# Side-chain preferences of a minibinder against a VRR-NUC domain protein

## The starting design

The target is a VRR-NUC domain-containing protein from Roseobacteraceae, and the binder is a helical protein of 94 residues. All structures and binding outcomes here are computed, not measured.

Target sequence: MAQRPRRKKNNPEADAQRVIVRDLNRLIIPPYVLHHSPNEAGKASKVAQSILKGMGLHPGFSDLVVFGPERRAAFLEVKAGKNQATPEQIAFGRDVWSFGWVWGVVRNTEDAVALLQRADIPLRIKGGL

Starting binder sequence: MKKAYKLFKELGEEKLKIIEENKLSEEQLEALNNAHSIIGLAVFILSLGNPKGSLEIMKEVAKQFEKKEKEFGDVFKKFEKIAKKIIKEMEKYL

Backbone model:
């Protein structure tokens, strides 16, 4: 079986997240925006996460967040296969719920779209990509 | 908040114009998309009643974007100008 060496770049959750980010960037309508929390990228992202933590969000901050006007926000926890949210991630989800926001596990774009629709976040479902 | 979101919408429109009118490298595109999303988070935090936090985020974005503007010429200049307008709008909430 001829396969290129993919171990150092092969991560099913990262692959799922990449597809979801690609598709959501085509579906989300400004001024709503997709934010993903890159690993240790940019000081501004770390400052933003620290501020949210200080406002009462747990350290289990989701991989992806969509937010915008009317204080609408949806927090997407990306999982591959049968992997489940950790207890820390579930605790974060409960805090998100207590703020009136939406949190959920997503494994593909369809899951992400369904979650965003529950948060009343407008999307380009018809023909928009 | 209405004006802050109007400015953020203009920022997103400028991002799309930059992408459409230029052949950005992967690094330029990533930097632009990251700046746009983090500014959006700062505006969202403003809407939650934390203008000091919003401005702290914006100061870090501005530093990074000025560095990128110098490296990439004038491509991001108008985007940064709109971001500076957002900062001024946020300062009204202090």
């Amino acid at each position: 079986m001829a396969q290129r060496p993919r171990r150092k770049k092969n991560n099913p959750e990262a692959d799922a997240q990449r597809v979801i980010v690609r598709d959501l960037n085509r579906l989300i309508i400004p001024p709503y925006v997709l934010h993903h929390s890159p690993n240790e990228a940019g000081k501004a992202s770390k400052v933003a996460q620290s501020i949210l933590k200080g406002m009462g969000l747990h350290p289990g901050f989701s991989d992806l967040v969509v937010f915008g006007p009317e204080r609408r926000a949806a927090f997407l926890e990306v999982k591959a296969g049968k992997n489940q949210a950790t207890p820390e991630q579930i605790a974060f989800g409960r805090d998100v719920w207590s703020f009136g926001w939406v949190w959920g596990v997503v494994r593909n774009t369809e899951d992400a779209v369904a979650l965003l629709q529950r948060a009343d976040i407008p999307l380009r479902i018809k023909g928009g990509l | 908040m209405k004006k802050a979101y109007k400015l953020f919408k203009e920022l997103g429109e400028e991002k799309l114009k930059i992408i459409e009118e230029n052949k950005l490298s992967e690094e330029q595109l990533e930097a632009l998309n990251n700046a746009h999303s983090i500014i959006g988070l700062a505006v969202f935090i403003l809407s939650l009643g934390n203008p000091k936090g919003s401005l702290e985020i914006m100061k870090e974005v501005a530093k990074q974007f000025e560095k990128k503007e110098k490296e990439f010429g004038d491509v991001f200049k108008k985007f940064e100008k709109i971001a500076k307008k957002i900062i001024k709008e946020m300062e009204k909430y202090l």

Binder helix 2 forms the middle of the interface. Its F44 sits in a pocket lined by target F67, R71, A73 and W101, while S37, I38 and L41 gather around target H35. Binder I45 and L48 meet a greasy patch comprising target I51, L52 and M55. On one flank, Y5 and F8 of helix 1 cover target P31, V33, G68 and P69. On the other, E56, I57 and E60 of helix 3 lie along the target helix spanning K43 to I51.

Each variant is compared with its parent, the best design up to that point. Mutations always refer to the binder.

## Helix 1 and the central face of helix 2

When Y5→A + F8→W + S37→D + F44→A enters the binder, predicted affinity falls sharply. The model cannot place the variant reliably. Alanine removes the ring that fills the target's F67 pocket, along with the tyrosine that hydrogen-bonds to the backbone of target G68. Either loss could be costly, as could extra bulk at position 8 or a charge beside target H35.

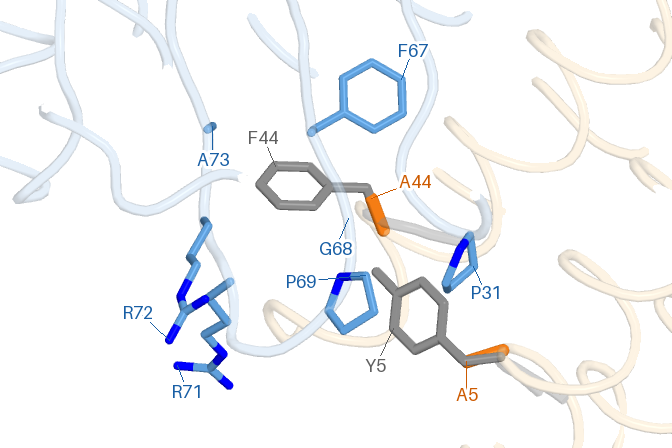
F44→A and Y5→A overlaid on the parent's pose near target F67, G68 and P69, with old side chains gray, new ones orange and target residues blue. Dashes in these pictures mark polar contacts in a single prediction; some don't hold up in repeat predictions, and the text doesn't count them.

The computed effect of F8→M + G40→M + F44→D + E60→D is a large reduction in target engagement. No dependable binding mode emerges. Aspartate at 44 would put a charge into a mostly nonpolar pocket, and methionine may crowd the space where glycine skims target V33 and F67. These effects cannot be separated from the other two mutations.

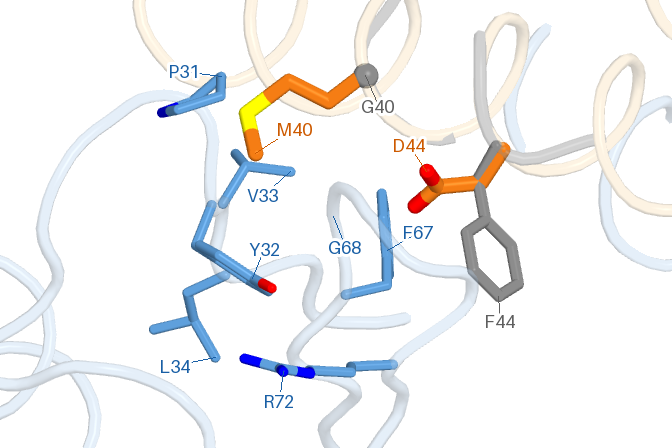
F44→D and G40→M overlaid on the parent's pose near target V33 and F67.

By the model's reckoning, F8→R + L41→I + I45→L + V61→L is a much weaker binder than the parent. Its position on the target is uncertain. Arginine brings charge to the nonpolar surface of target P31 and V33. The swaps at 41 and 45 preserve hydrophobicity but alter branching against target F67 and I51, which may matter in a close fit.

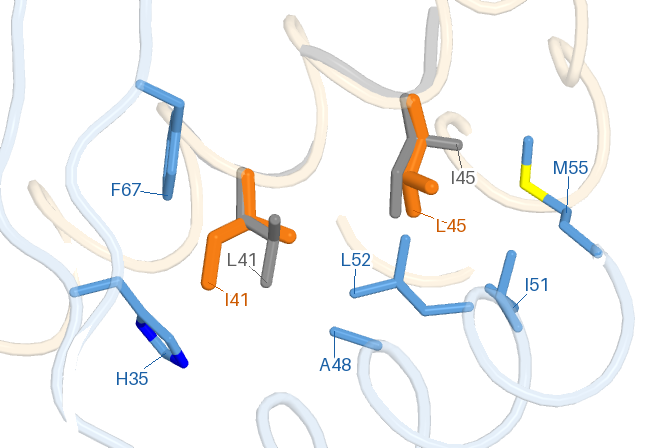
L41→I and I45→L overlaid on the parent's pose near target H35, I51, L52 and F67.

Versus the parent, Y5→W + H36→N + I38→F + E56→K is predicted to bind worse. The binder settles in a different position. W5 keeps target P31 and P69 but lacks the bond to G68, and F38 retains only target A44 of isoleucine's partners. Binder F8 and K56 are off the surface. New contacts, including a hydrogen bond from N36 to the target L34 backbone, apparently do not compensate.

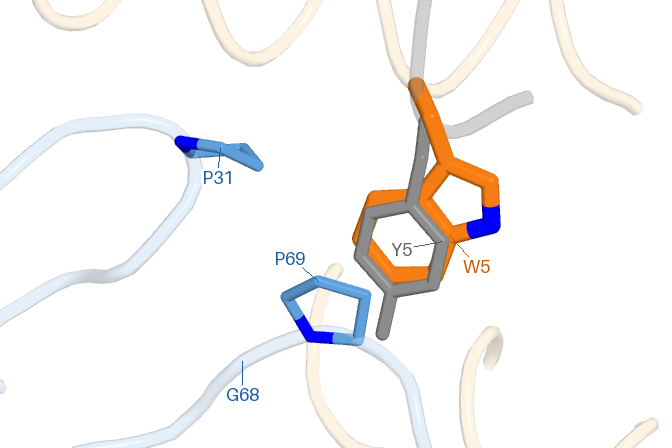
Y5→W beside target P31, G68 and P69.

For N34→S + I38→F, the prediction is improved binding. Here F38 keeps target H35, A44 and S45, plausibly covering them more fully with its broad ring. S34 only grazes target E40, while binder K9 and L16 gain contacts in the target's P30–P31 loop. Neither mutation is isolated, but F38 evidently can be accommodated. This variant becomes the parent.

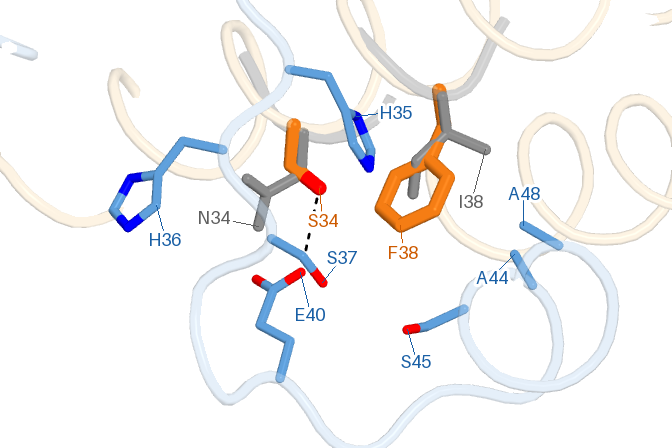
I38→F and N34→S near target H35, E40, A44 and S45.

## Helix 3 and the flanking contacts

With I57→V in the binder, predicted affinity holds roughly steady. Isoleucine rests against target A48 and I51, whereas the shorter valine only brushes them and V47. A snug fit here therefore seems to contribute little. The parent keeps I57.

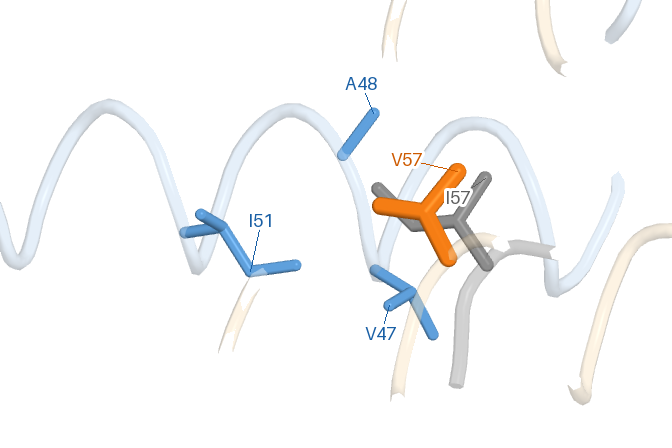
I57→V facing target V47, A48 and I51.

The modelled effect of Y5→I + F8→Y + K9→I + G53→I is a steep drop in engagement. The variant has no well-defined placement. Three mutations remodel the face against the target's proline-containing loops, and I5 cannot make tyrosine's hydrogen bond. The fourth adds bulk where glycine approaches target I51. Any of them could be responsible.

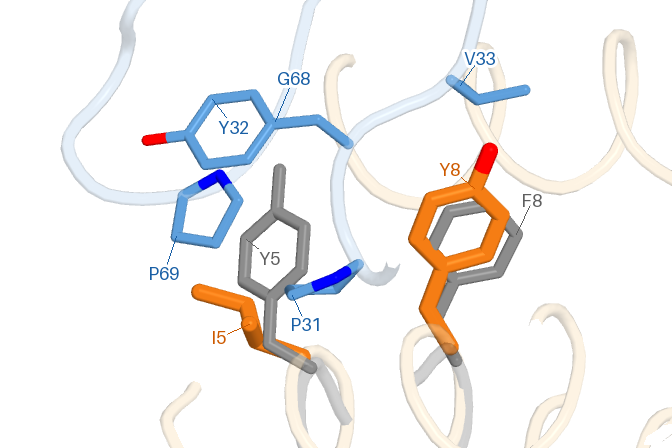
Y5→I and F8→Y overlaid on the parent's pose near target P31, V33, G68 and P69.

The model rates E56→Q + E60→Q about as good a binder as the parent. Position 56 moves from target V47 to I51, and position 60 keeps A44 while trading K43 for V47. Binder Y5 switches its backbone partner from target G68 to E70, and binder S37 gains hydrogen bonds. The two negative charges appear dispensable, but the parent stays unchanged.

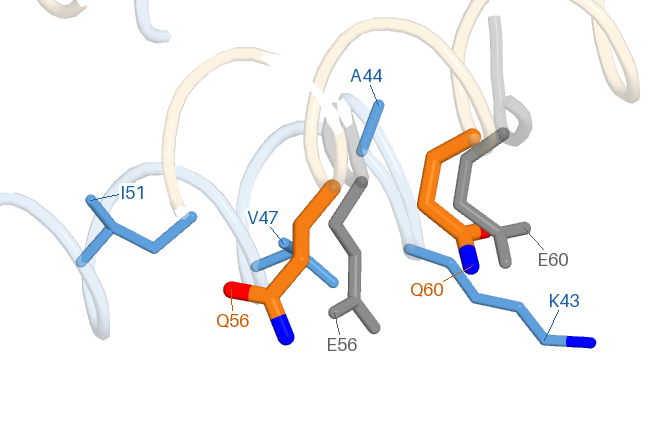
E60→Q and E56→Q along target K43, A44, V47 and I51.

Relative to the parent, F8→N + I45→R + E60→Q + Q64→G is expected to bind far worse. N8 has only a faint hold on target P31 and V33, and G64 loses glutamine's light contact with target G42 and K43. R45 still meets target I51 but brings charge to a hydrophobic patch. Since Q60 was tolerated in the preceding variant, the other three are likelier causes.

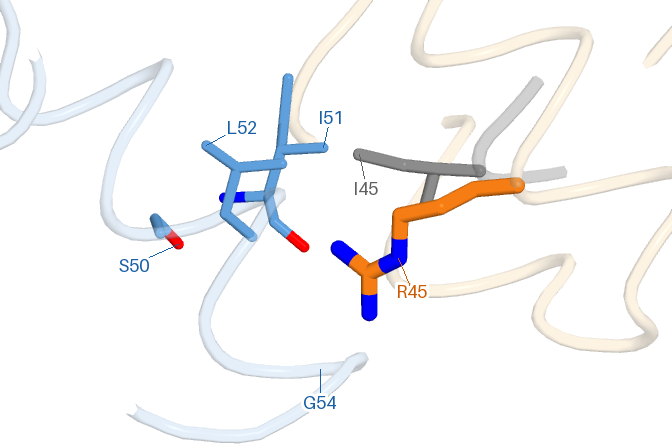
I45→R beside target I51 and L52.

## The F67 pocket and its surroundings

For F44→M, the calculation shows badly impaired binding. Methionine keeps target F67 but leaves R71, A73 and W101 for F61, V65 and F75. The whole binder repositions, and helix 1 loses contacts with target P30 and P31. This single mutation suggests that hydrophobicity is insufficient at 44, where a flat, rigid ring may hold the binder in register.

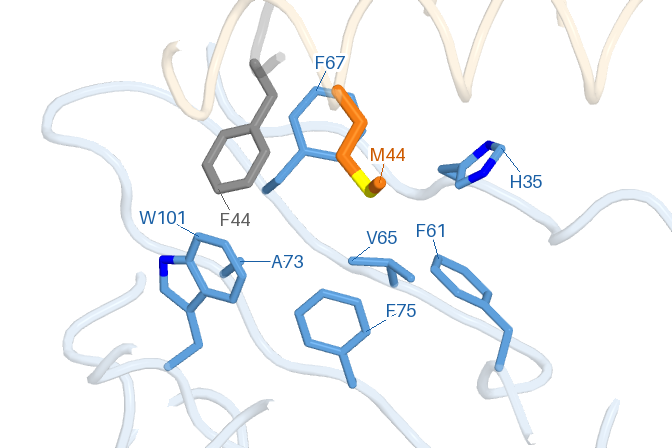
F44→M among target F61, V65, F67, F75 and W101.

When F44→Y + E60→L is introduced, predicted affinity falls a long way. The model finds no convincing arrangement of the pair. Tyrosine preserves the ring but adds a hydroxyl that may lack room or a partner in the pocket. Leucine also removes a polar group beside target K43, so the cause is ambiguous.

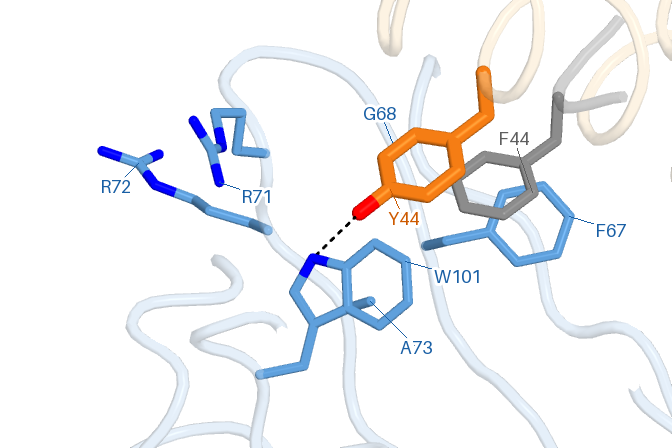
F44→Y with target F67, R71, A73 and W101.

The computed effect of E30→Q + I57→K is greatly reduced engagement. The docking becomes unreliable. Binder E30 only skirts target P38 and E40, whereas I57 faces nonpolar A48 and I51. Given that valine was tolerated at 57, lysine's charge or length is the more plausible problem, though it is not tested alone.

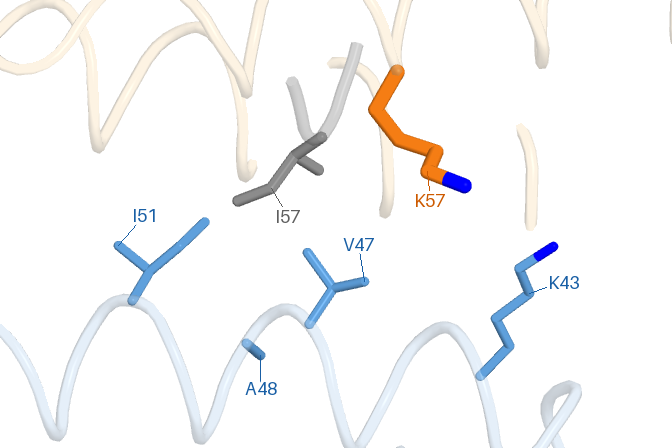
I57→K near target V47, A48 and I51.

By the model's estimate, G12→F + F44→Y is a far weaker binder than the parent. Again the placement is unresolved. Tyrosine at 44 now fares badly with a different partner mutation, strengthening the suspicion against it. However, a ring replacing the glycine next to target P30 could also obstruct binding.

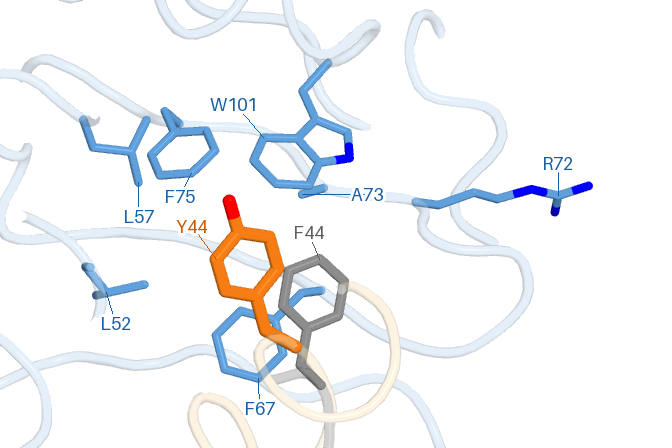
F44→Y overlaid on the parent's pose among target F67, A73, F75 and W101.

## Along helix 2

Versus the parent, N33→R is predicted to bind better. Asparagine scarcely reaches target N25, while the longer arginine lies against it. Binder F38 also picks up target A41. No new hydrogen bond or salt bridge is evident, so the gain probably reflects added contact at the interface edge. R33 is carried forward.

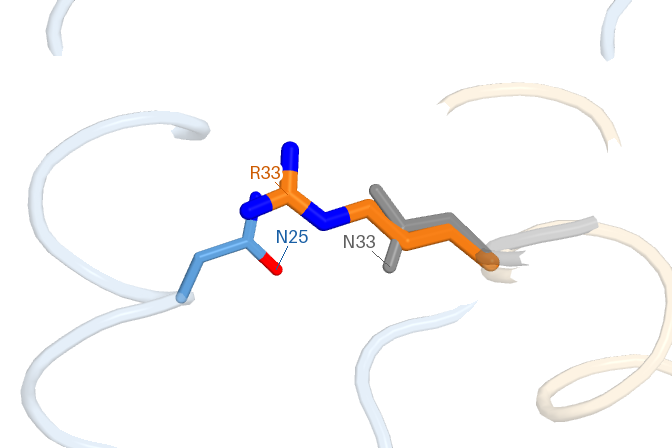
N33→R beside target N25.

For Y5→H + F44→Y + E56→H + Q64→R, the prediction is a severe loss of binding. No trustworthy complex results. Besides the suspect Y44, the variant shrinks the ring against target P31 and P69 and changes the contact with V47. It also replaces Q64, which in this parent hydrogen-bonds to the target A41 backbone.

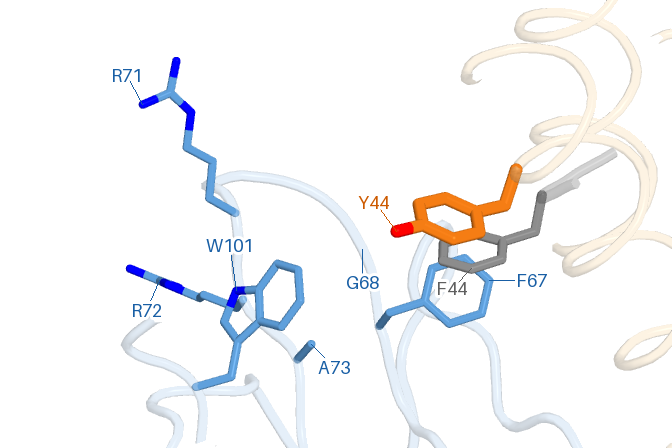
F44→Y in the pocket of target F67, R71, A73 and W101.

With R33→H + F38→Y + L41→I + F44→Y in place, predicted affinity drops steeply. The binder's location is again uncertain. Histidine shortens the reach toward target N25, I41 changes the shape presented to target F67, and both phenylalanines gain hydroxyls. Y44 recurs among the poor variants, but the other mutations may add to the damage.

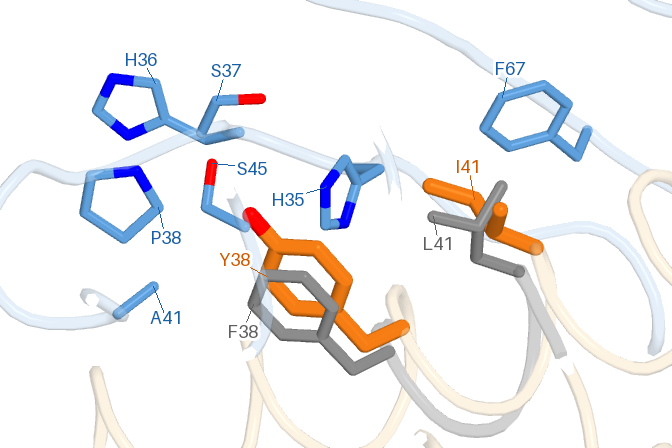
F38→Y and L41→I overlaid on the parent's pose near target H35, S45 and F67.

## The target's loops and the K43 helix

The modelled effect of Y5→W + F8→M + L16→N + G40→A is improved engagement. W5 covers target P31, G68 and P69 without tyrosine's hydrogen bond, while M8 and N16 make lighter contacts than the residues they replace. Binder A40 now sits against target V33 and F67, and its helix-favoring methyl group plausibly fills a small gap. None can be credited alone, but W5 and M8, both present in earlier losing variants, are acceptable in this setting. All four are kept.

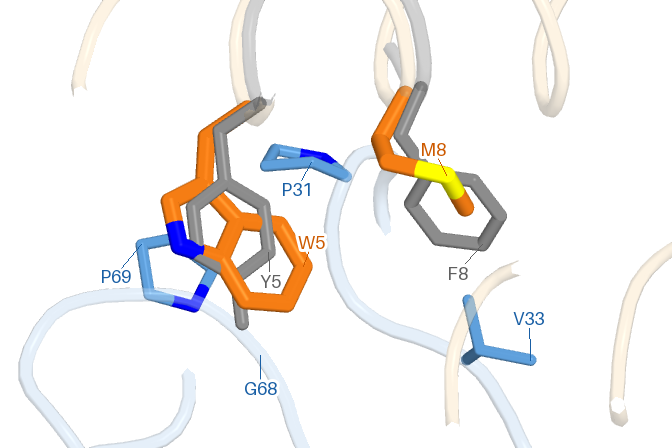
Y5→W and F8→M against target P31, V33, G68 and P69.

By the model's reckoning, E56→K + Q64→E + E69→K + F76→I is a stronger binder than the parent. Q64 only brushes target G42, K43 and A44 in that parent. E64 sits against G42 and A44 and hydrogen-bonds to the backbone of K43 and A44. A carboxylate suits the exposed amides at the start of a helix, making this the likeliest source of the gain. K56 remains marginal, and positions 69 and 76 stay clear of the target, although indirect effects are possible. All four are retained.

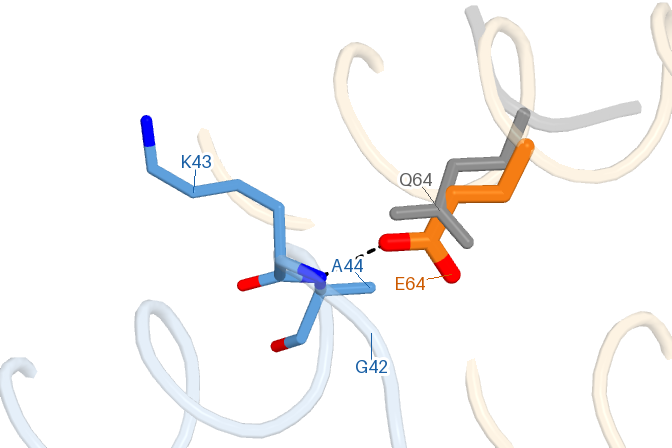
Q64→E beside target G42, K43 and A44.

## The best design

The last variant is the best overall, with a confidently modelled interface and much better predicted binding than the starting design.

Final binder sequence: MKKAWKLMKELGEEKNKIIEENKLSEEQLEALRSAHSFIALAVFILSLGNPKGSLKIMKEVAKEFEKKKKEFGDVIKKFEKIAKKIIKEMEKYL

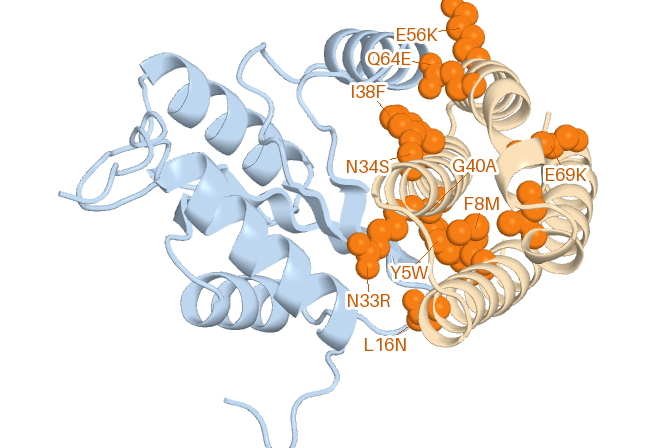
The final complex, with the target pale blue, the binder pale orange and side chains that differ from the start shown as orange spheres.

## What the target wants from a binder

The predictions favor phenylalanine at binder position 44, in the pocket of target F67, R71, A73 and W101. Methionine alone is very costly there, and every variant carrying alanine, aspartate or tyrosine fares badly, although always with other mutations. The best design surrounds this anchor with nonpolar residues: a small A40, then L41, I45 and L48. Binder F38 and a hydrogen-bonding S37 engage target H35.

On the flanks, the predictions favor a large aromatic residue at 5 against target G68 and P69, and arginine at 33 reaching target N25. They accept phenylalanine or methionine at 8 and isoleucine or valine at 57. Glutamate at 64 appears well suited to the start of the target's K43 helix, while 56 and 60 tolerate neutral glutamine.

The results argue against charge at binder positions 8, 45 and 57, isoleucine at 41, and bulky replacements for the glycines at 12, 40 and 53. These cautions come from combined mutations and are less certain than the predicted preference for F44.